# A nanobody against a Fra a 1.06-like allergen

The target is a protein from the plant order Myrtales, described as major strawberry allergen Fra a 1.06-like, and the sequence may cover only one domain of it. The binding site lies between its helices and β-strands and takes in several surrounding loops.

Target sequence: MGVTCFSQEFTTSVSPSRMFKALVLESHNLIPKIVPQGIKSIEFVEGDGGVGSIKQTNFPEGGHFKCLKHRIDAIDTMNFICKYTLIEGDIIFDKLEKVVYEVKFEASSTGGCVCKMTSEYI

Starting nanobody: EVQLQESGGGLVQAGGSLRLSCAASGRTDSIIIMGWFRQAPGKEREFVAEIRFISGSTYYADSVKGRFTISRDNAKNTVYLQMNSLKPEDTAVYYCAAADEFIFLLLYWGQGTQVTVSS

Here is the predicted structure of the unmutated complex.
């Protein structure tokens, strides 16, 4: 089983620090409110959001997925980087051991943010 | 945002074939899985088939194995469901679904296409 890596990016007019706060630091509070049709709740089943915490994403009923768990591996608040690992999923993934993600929020030349994500399927 | 558009449904006699298509548009770079579900009147929506973009693996419900084939056209972000040897119990609204994983795993659904298999 080989390692498969992907890179993706997205641009927005919102600053890197505000994007990092919304999507990383405050995601458990904000994301279920912003996209309730796609995510029912996000909660920490271990820790309070720092490194080593385990975050559980719960999906609305009637869909294919029930929940996922990610472990927070690293948080860099100076450079707006977060690394986290999918450690548990119950419905749709292949029999993979894990998926390791890194998200980075950088200043855009046009005044907003470039959001970059890499994923490594192991 | 991802939008899914199904096509290819219709009326067919038992033993016949249909091919469903689902085209994904919008921000599609982070789609990792696409698949099909179906819902017959009075029943819960059930899984039919999926294709995993990373591994290329395909999965099928037991009730359709050997009769249905899911495939993907990467150039168009389109998946197909080839349905052969159709039976009356395959009658349902067929929904395309996509799992999009950019920072968060989000599910997207199409509007559905009706498949009716007459005996």

Residues are numbered sequentially along each chain, not by an antibody scheme, and all substitutions are in the nanobody. Every structure and binding effect here is computed rather than measured, and may be mistaken.

## CDR3 and the neighboring loops

Is L106I, made in the starting design, likely to hurt the interaction? No, it is predicted to help. In CDR3, isoleucine rests against the target's I39 just as leucine did, and the nanobody's framework residue W109 gains contact with target G63. The branched side chain may seat the loop better, though the contacts say little about why. L106I is carried forward.

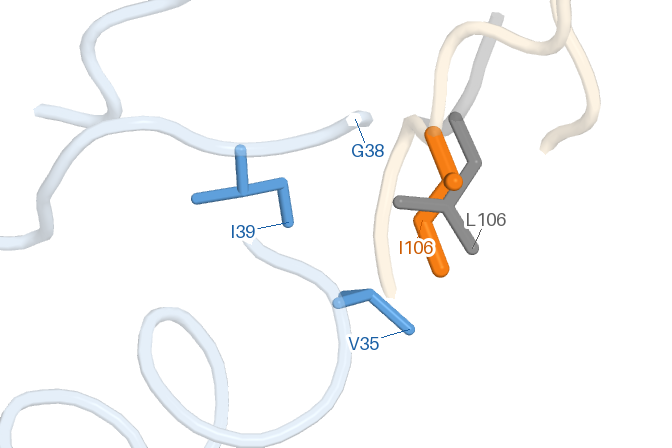
L106I near target V35, G38 and I39, with the old side chain in gray, the new one in orange and target residues in blue. These views use one predicted model apiece and draw its polar contacts as dashes; the discussion ignores those that don't recur across predictions.

Is S30R a neutral change for binding? No, it is predicted to be detrimental. This CDR1 serine only grazes the target's Q8, and with arginine the complex cannot be modelled reliably. A long, positively charged side chain may fit poorly beside this strand, but there are no trustworthy contacts to confirm that. S30 stays.

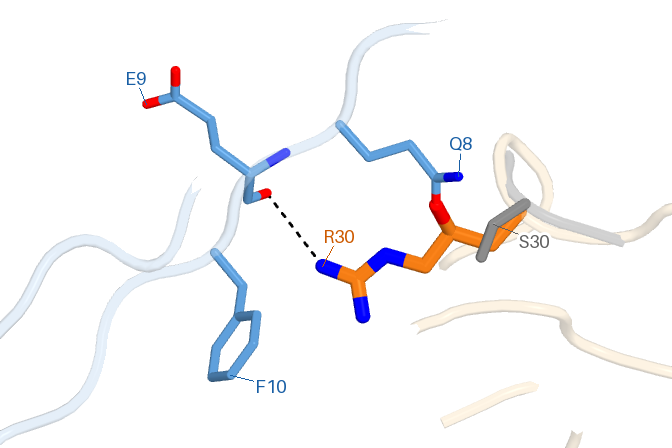
S30R near target Q8, E9 and F10.

Is L105P expected to increase affinity? No, a decrease is expected. The CDR3 leucine lies against the target's F59, F65 and L68, whereas the proline mutant has no dependable binding pose. Proline restricts the backbone, which the loop may not accommodate with its present neighbors. The mutant is set aside.

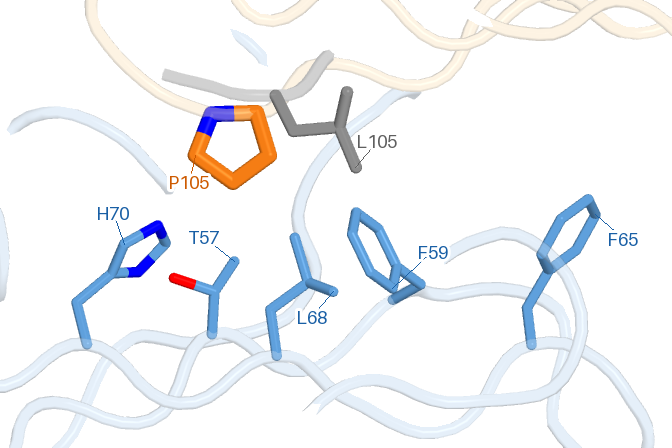
L105P with target T57, F59, F65, L68 and H70.

Would D29L/S55T/T58I be likely to weaken binding? No, the modelled interaction improves. In CDR2, S55 had no stable partner, while threonine, with its extra methyl group, reaches the target's L96. Nearby, the nanobody's Y59 gains a hydrogen bond to target D94. CDR1 position 29 keeps its backbone hydrogen bond to target Q8, and position 58 has no lasting contact before or after. The threonine is a plausible contributor, but its share cannot be separated out. All three are kept.

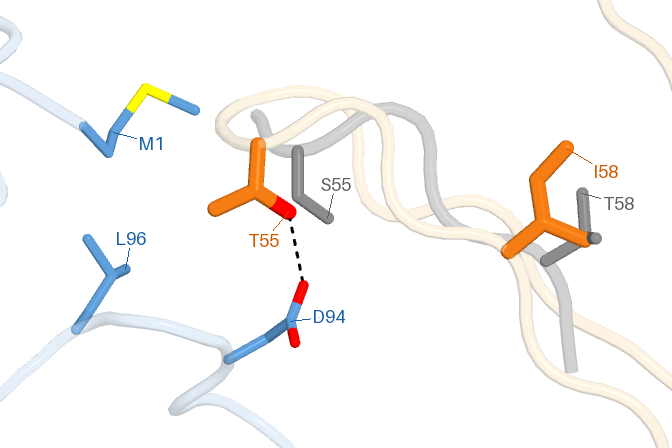
S55T and T58I with target M1, D94 and L96.

Does D100A/L105P/L107D leave binding as it is? No, it is predicted to be strongly beneficial. All three lie in CDR3. L107 lay against the target's F59 and F65, whereas aspartate hydrogen-bonds to both the backbone and side chain of target H64. P105 covers target F59 and L68, as leucine did, and also F65. Position 100 has no stable contact either way.

The nanobody's I33 and A99 also meet H64, and its E101 gains a backbone hydrogen bond to target Q8, although its I103 loses one to target Y84. Proline was unfavorable alone, so its effect seems to depend on its neighbors, perhaps on a polar anchor at 107. This becomes the best design so far.

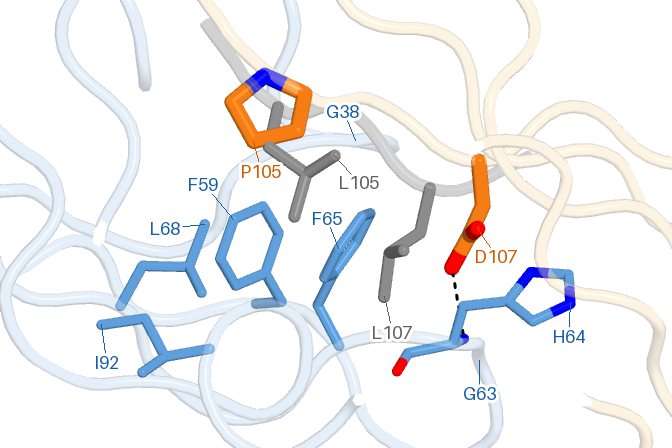
L105P and L107D with target F59, H64, F65 and L68.

## The pocket and the rim around target H64

Should T55S/F104P/D107L raise affinity? No, a large drop is expected. In CDR3, F104 reaches the target's helical residues L23, S27 and I31. The smaller proline keeps I31, I39 and I42 and adds T57, but loses L23 and S27. Leucine at 107 gives up the hydrogen bonds to target H64 and returns to F59 and F65. In CDR2, serine leaves target L96 and only brushes D94. Poorer pocket filling and lost polar bonds may both matter, and none of the substitutions is kept.

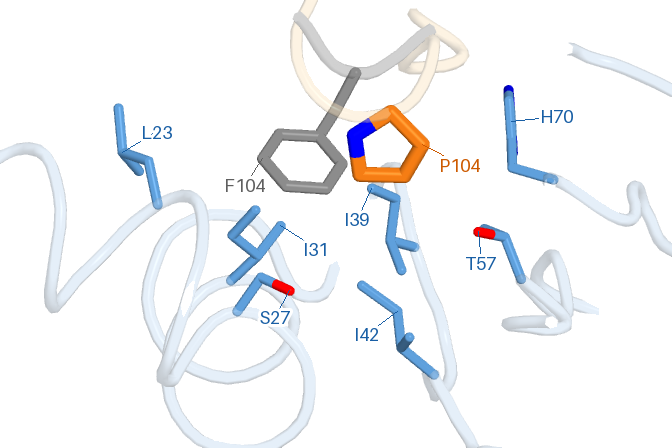
F104P with target L23, S27, I31, I39, I42 and T57.

Is I33Q/G35L/I54R likely to hurt the interaction? Yes, it probably does. In CDR1, Q33 adds a hydrogen bond to its contact with the target's H64, and L35 presses on that histidine where glycine hardly reached it. In CDR2, R54 keeps isoleucine's contacts with target F6 and Y121 and hydrogen-bonds to the latter, while R52 gains a salt bridge to target E97. However, framework F37 loses target G63 and H64, and T55 loses target L96. The new contacts may come at the expense of the existing fit. The mutant is dropped.

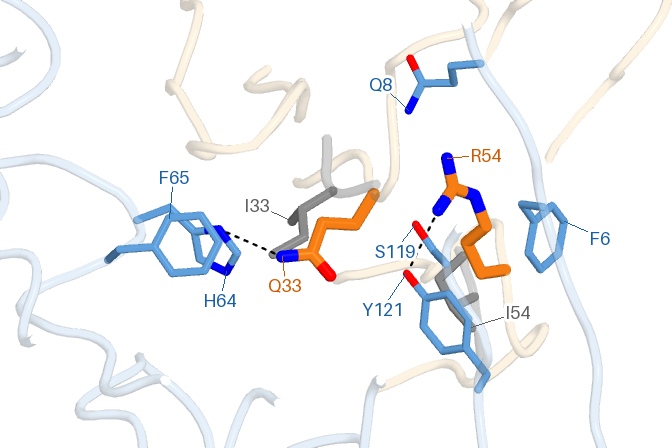
I54R and I33Q with target F6, H64, F65 and Y121.

Is D107Q neutral as far as binding goes? No, it is predicted to be very detrimental. Glutamine rests on the target's F59 and makes none of aspartate's hydrogen bonds to H64, and the nanobody's A99 loses H64 too. The backbone bond from its I103 to target Y84 returns without making up the difference. This lone substitution suggests that polarity is not enough here, and that aspartate's short reach, its charge or both are needed. D107 stays.

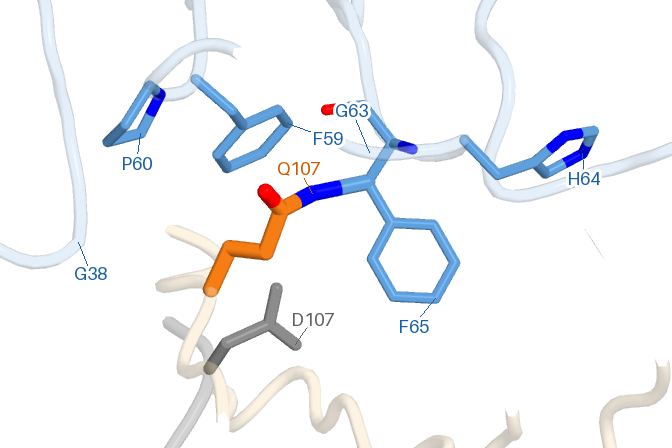
D107Q with target F59, G63, H64 and F65.

Is S30T/T55H/A99L expected to increase affinity? No, a steep decrease is expected. In CDR1, T30 meets the target's F6 and makes a backbone hydrogen bond to Q8, which serine only skimmed. In CDR2, H55 adds target K95 to L96, and in CDR3, L99 keeps target F65 but trades H64 for I91. Meanwhile the nanobody's Y59 loses its bond to target D94, its F102 leaves E9 and its F104 leaves S27. The larger side chains may nudge the loops out of place. None is adopted.

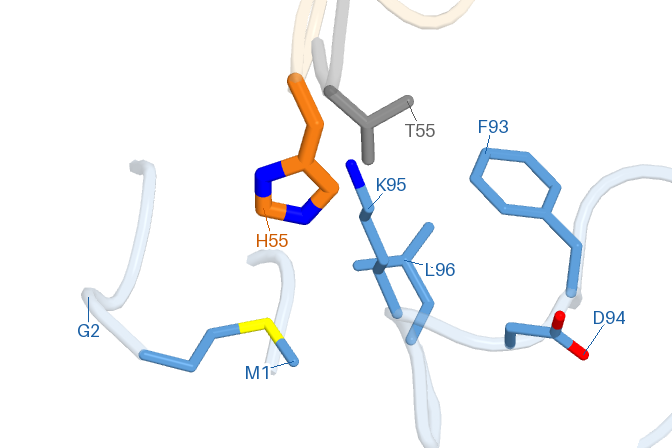
T55H with target F93, D94, K95 and L96.

Could A98R harm the interaction? Yes, it is predicted to do so severely. At the base of CDR3, alanine and arginine alike make only glancing contact with the target's H64. The changes appear elsewhere: the nanobody's F104 loses target S27 and I42, and its I106 loses I39, although CDR1 picks up contacts. A bulky, charged residue here may distort the loop and loosen its hold in the pocket. A98 stays.

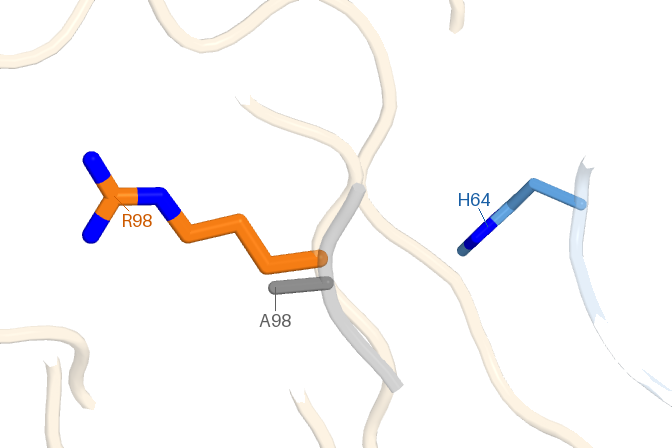
A98R beside target H64.

## CDR1 and CDR2 at the edges of the site

Is R27L/R52Q/T55F a neutral change? No, the modelled binding is much weaker. R27 in CDR1 lay against the target's F10, and R52 in CDR2 hydrogen-bonded to the backbone of target D90. Neither replacement finds a steady partner. F55 adds target M1 and K95 to L96, but CDR3 slips from target E9 and I42. The arginines' long reach may help secure the edges, though the larger residue at 55 could also be responsible. The mutant is discarded.

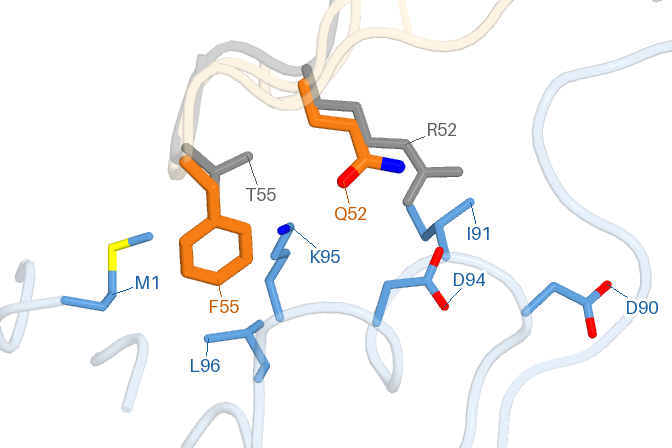
T55F and R52Q with target M1, D90, K95 and L96.

Is L29D/S30D expected to strengthen binding? Yes, an increase is expected. In CDR1, position 29 returns to its starting aspartate and, like leucine, scarcely contacts the target's Q8. D30 makes a hydrogen bond to Q8, which serine only grazed. A short carboxylate is a good acceptor for a glutamine amide, so this bond is a reasonable explanation, although the two substitutions are not separated. Both join the best design so far.

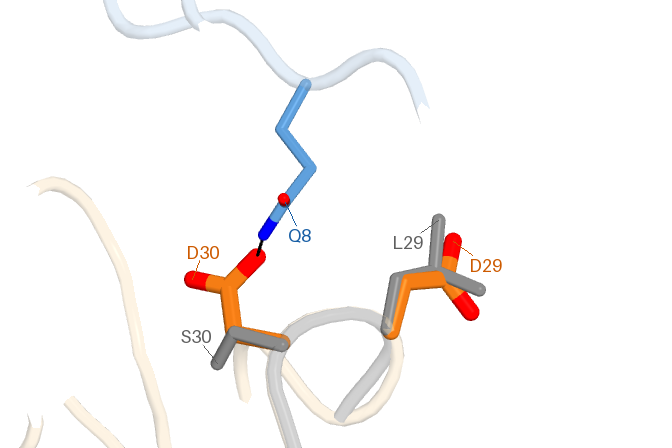
S30D and L29D beside target Q8.

## CDR3 and its surroundings

Is P105L/I106L/D107L likely to hurt the interaction? Yes, a large loss is predicted. With the starting run of CDR3 leucines restored, L105 keeps the target's F59 and L68 but loses F65, and L106 touches G38 as well as I39. L107 exchanges the hydrogen bonds to target H64 for contact with F59 and F65. The nanobody shifts on the target, and CDR1 loses contacts with target E9, H64 and I91. Extra hydrophobic surface apparently cannot replace directional bonds here. The leucines are not kept.

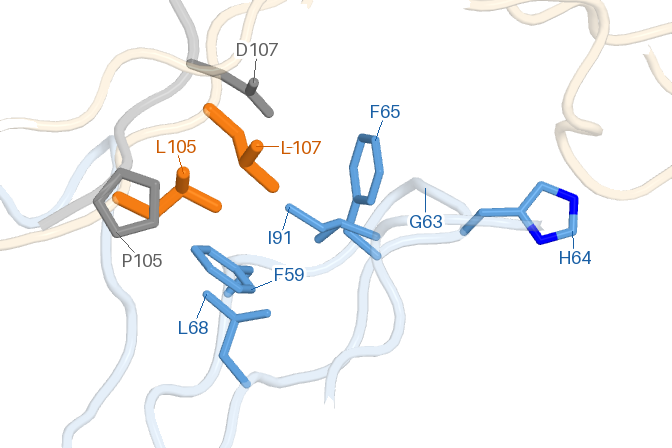
P105L and D107L with target F59, H64, F65 and L68.

Is E101Y neutral for binding? Yes, it is predicted to be about neutral. The CDR3 glutamate hydrogen-bonds to the target's Y101 and Y121. Tyrosine bonds to target H70 instead, lies against H70, I91, Y101 and M117, and preserves the backbone bond to Q8. The nanobody's F104 loses target S27, and its I106 moves from target I39 to V35. Gains and losses seem to cancel, and the glutamate stays.

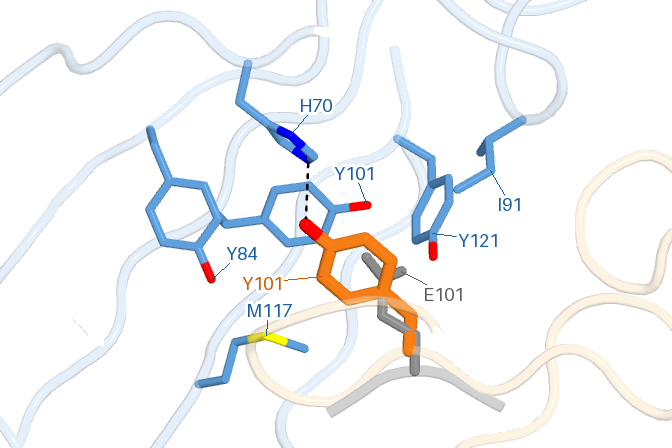
E101Y with target H70, I91, Y101, M117 and Y121.

Would I33Y/A98Q/F102Y be expected to improve affinity? No, a sharp fall is expected. In CDR3, F102 nestles among the target's Q8, E9, F10, C115 and M117, while tyrosine only brushes Q8 and M117. Its hydroxyl may be hard to fit into this snug, partly nonpolar spot. In CDR1, Y33 keeps isoleucine's contacts with target H64 and F65, but R27 and D30 lose their hydrogen bonds to target E9 and Q8. Q98 remains marginal to H64, yet it too could contribute, given the earlier result with arginine. The mutant is set aside.

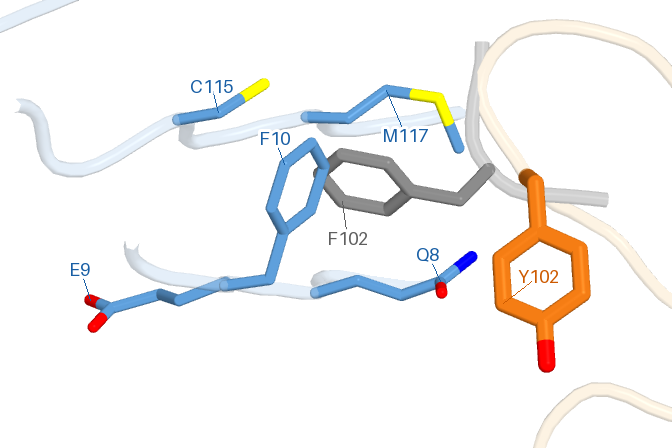
F102Y with target Q8, E9, F10, C115 and M117.

Is I54M/A97Q/I106T likely to damage the interaction? Yes, the predicted damage is large. In CDR2, methionine keeps the target's Y121 but loses F6. In CDR3, the smaller, more polar T106 leaves target I39 and only skims F65. Q97 hydrogen-bonds to target H64, which alanine hardly reached, while the nanobody's D107 loses its bond to that side chain. Weaker hydrophobic packing and competition for the histidine are both plausible causes. None of the three is retained.

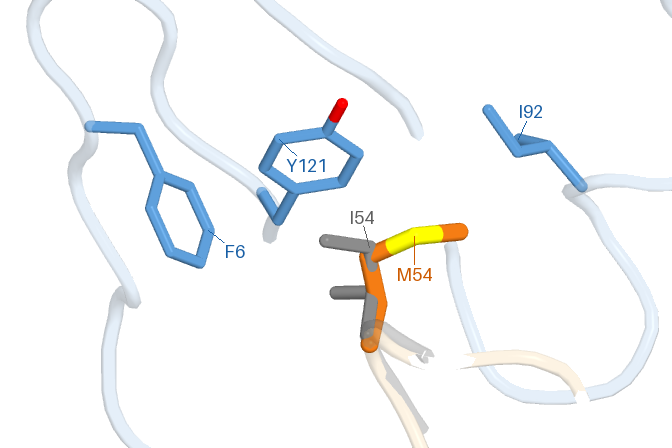
I54M with target F6, I92 and Y121.

Does D107T leave binding unchanged? No, it is predicted to be strongly detrimental. Threonine loses the hydrogen bonds to the target's H64 and makes only faint contact with G38 and F65. Framework R45 also loses its bond to the backbone of target G62, and the returning bond from the nanobody's I103 to target Y84 does not compensate. As with glutamine, an uncharged polar group seems unable to do the carboxylate's job. D107 stays.

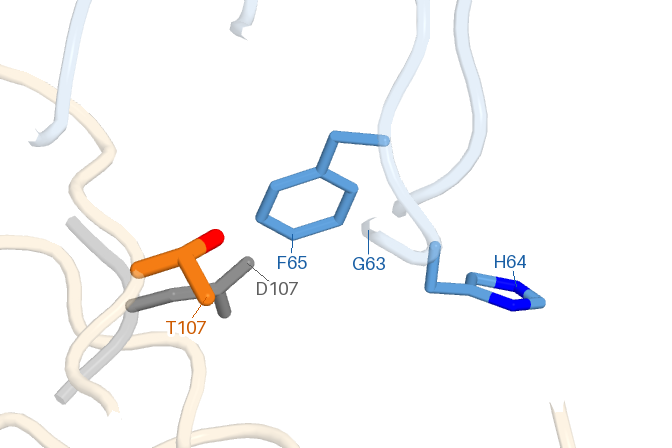
D107T with target G63, H64 and F65.

## What this target wants from a binder

The best design overall carries S30D/S55T/T58I/D100A/L105P/L106I/L107D relative to the start. It is predicted to bind far better than the starting nanobody, with a confidently modelled interface.

Final nanobody: EVQLQESGGGLVQAGGSLRLSCAASGRTDDIIIMGWFRQAPGKEREFVAEIRFITGSIYYADSVKGRFTISRDNAKNTVYLQMNSLKPEDTAVYYCAAAAEFIFPIDYWGQGTQVTVSS

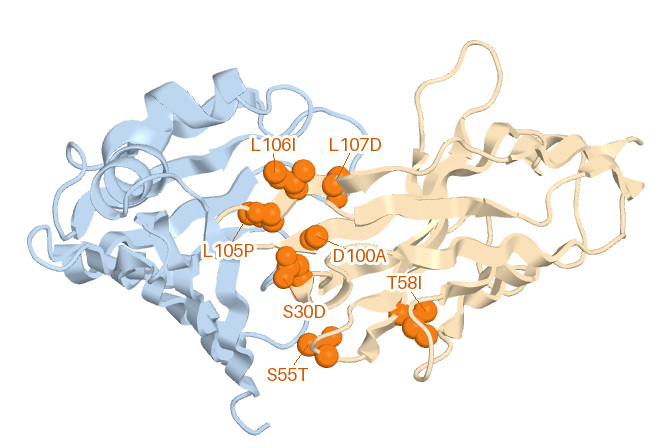
The whole final complex, with the target in pale blue, the nanobody in pale orange and side chains that differ from the start as orange spheres.

The predictions favor a hydrophobic CDR3 tip with a polar anchor beside it. The nanobody's F102 sits against target F10, C115 and M117, its I103 against target L23, V103 and F105, and its F104 against target L23, S27, I31, I39 and I42. Isoleucine at 106 suits target I39. Proline at 105 covers target F59, F65 and L68, but is favored only in the company of A100 and D107. The clearest preference is for aspartate at 107, bonded to target H64, since glutamine and threonine each bring a large predicted loss. Nanobody position 101 accepts glutamate or tyrosine.

At the edges, the favored design has D30 bonded to target Q8, arginines at 27 and 52 reaching the target's backbone, I54 on target F6 and Y121, and T55 and Y59 around target D94. Most of these preferences rest on combined substitutions and are less certain.

The predictions argue against arginine at 30 or 98 and against replacing D107. More tentatively, they discourage enlarging the small residues at 97 to 99, shrinking F104, or adding a hydroxyl at 102 or 106. New contacts at the rim are generally not favored when they cost existing ones in the pocket or around target H64.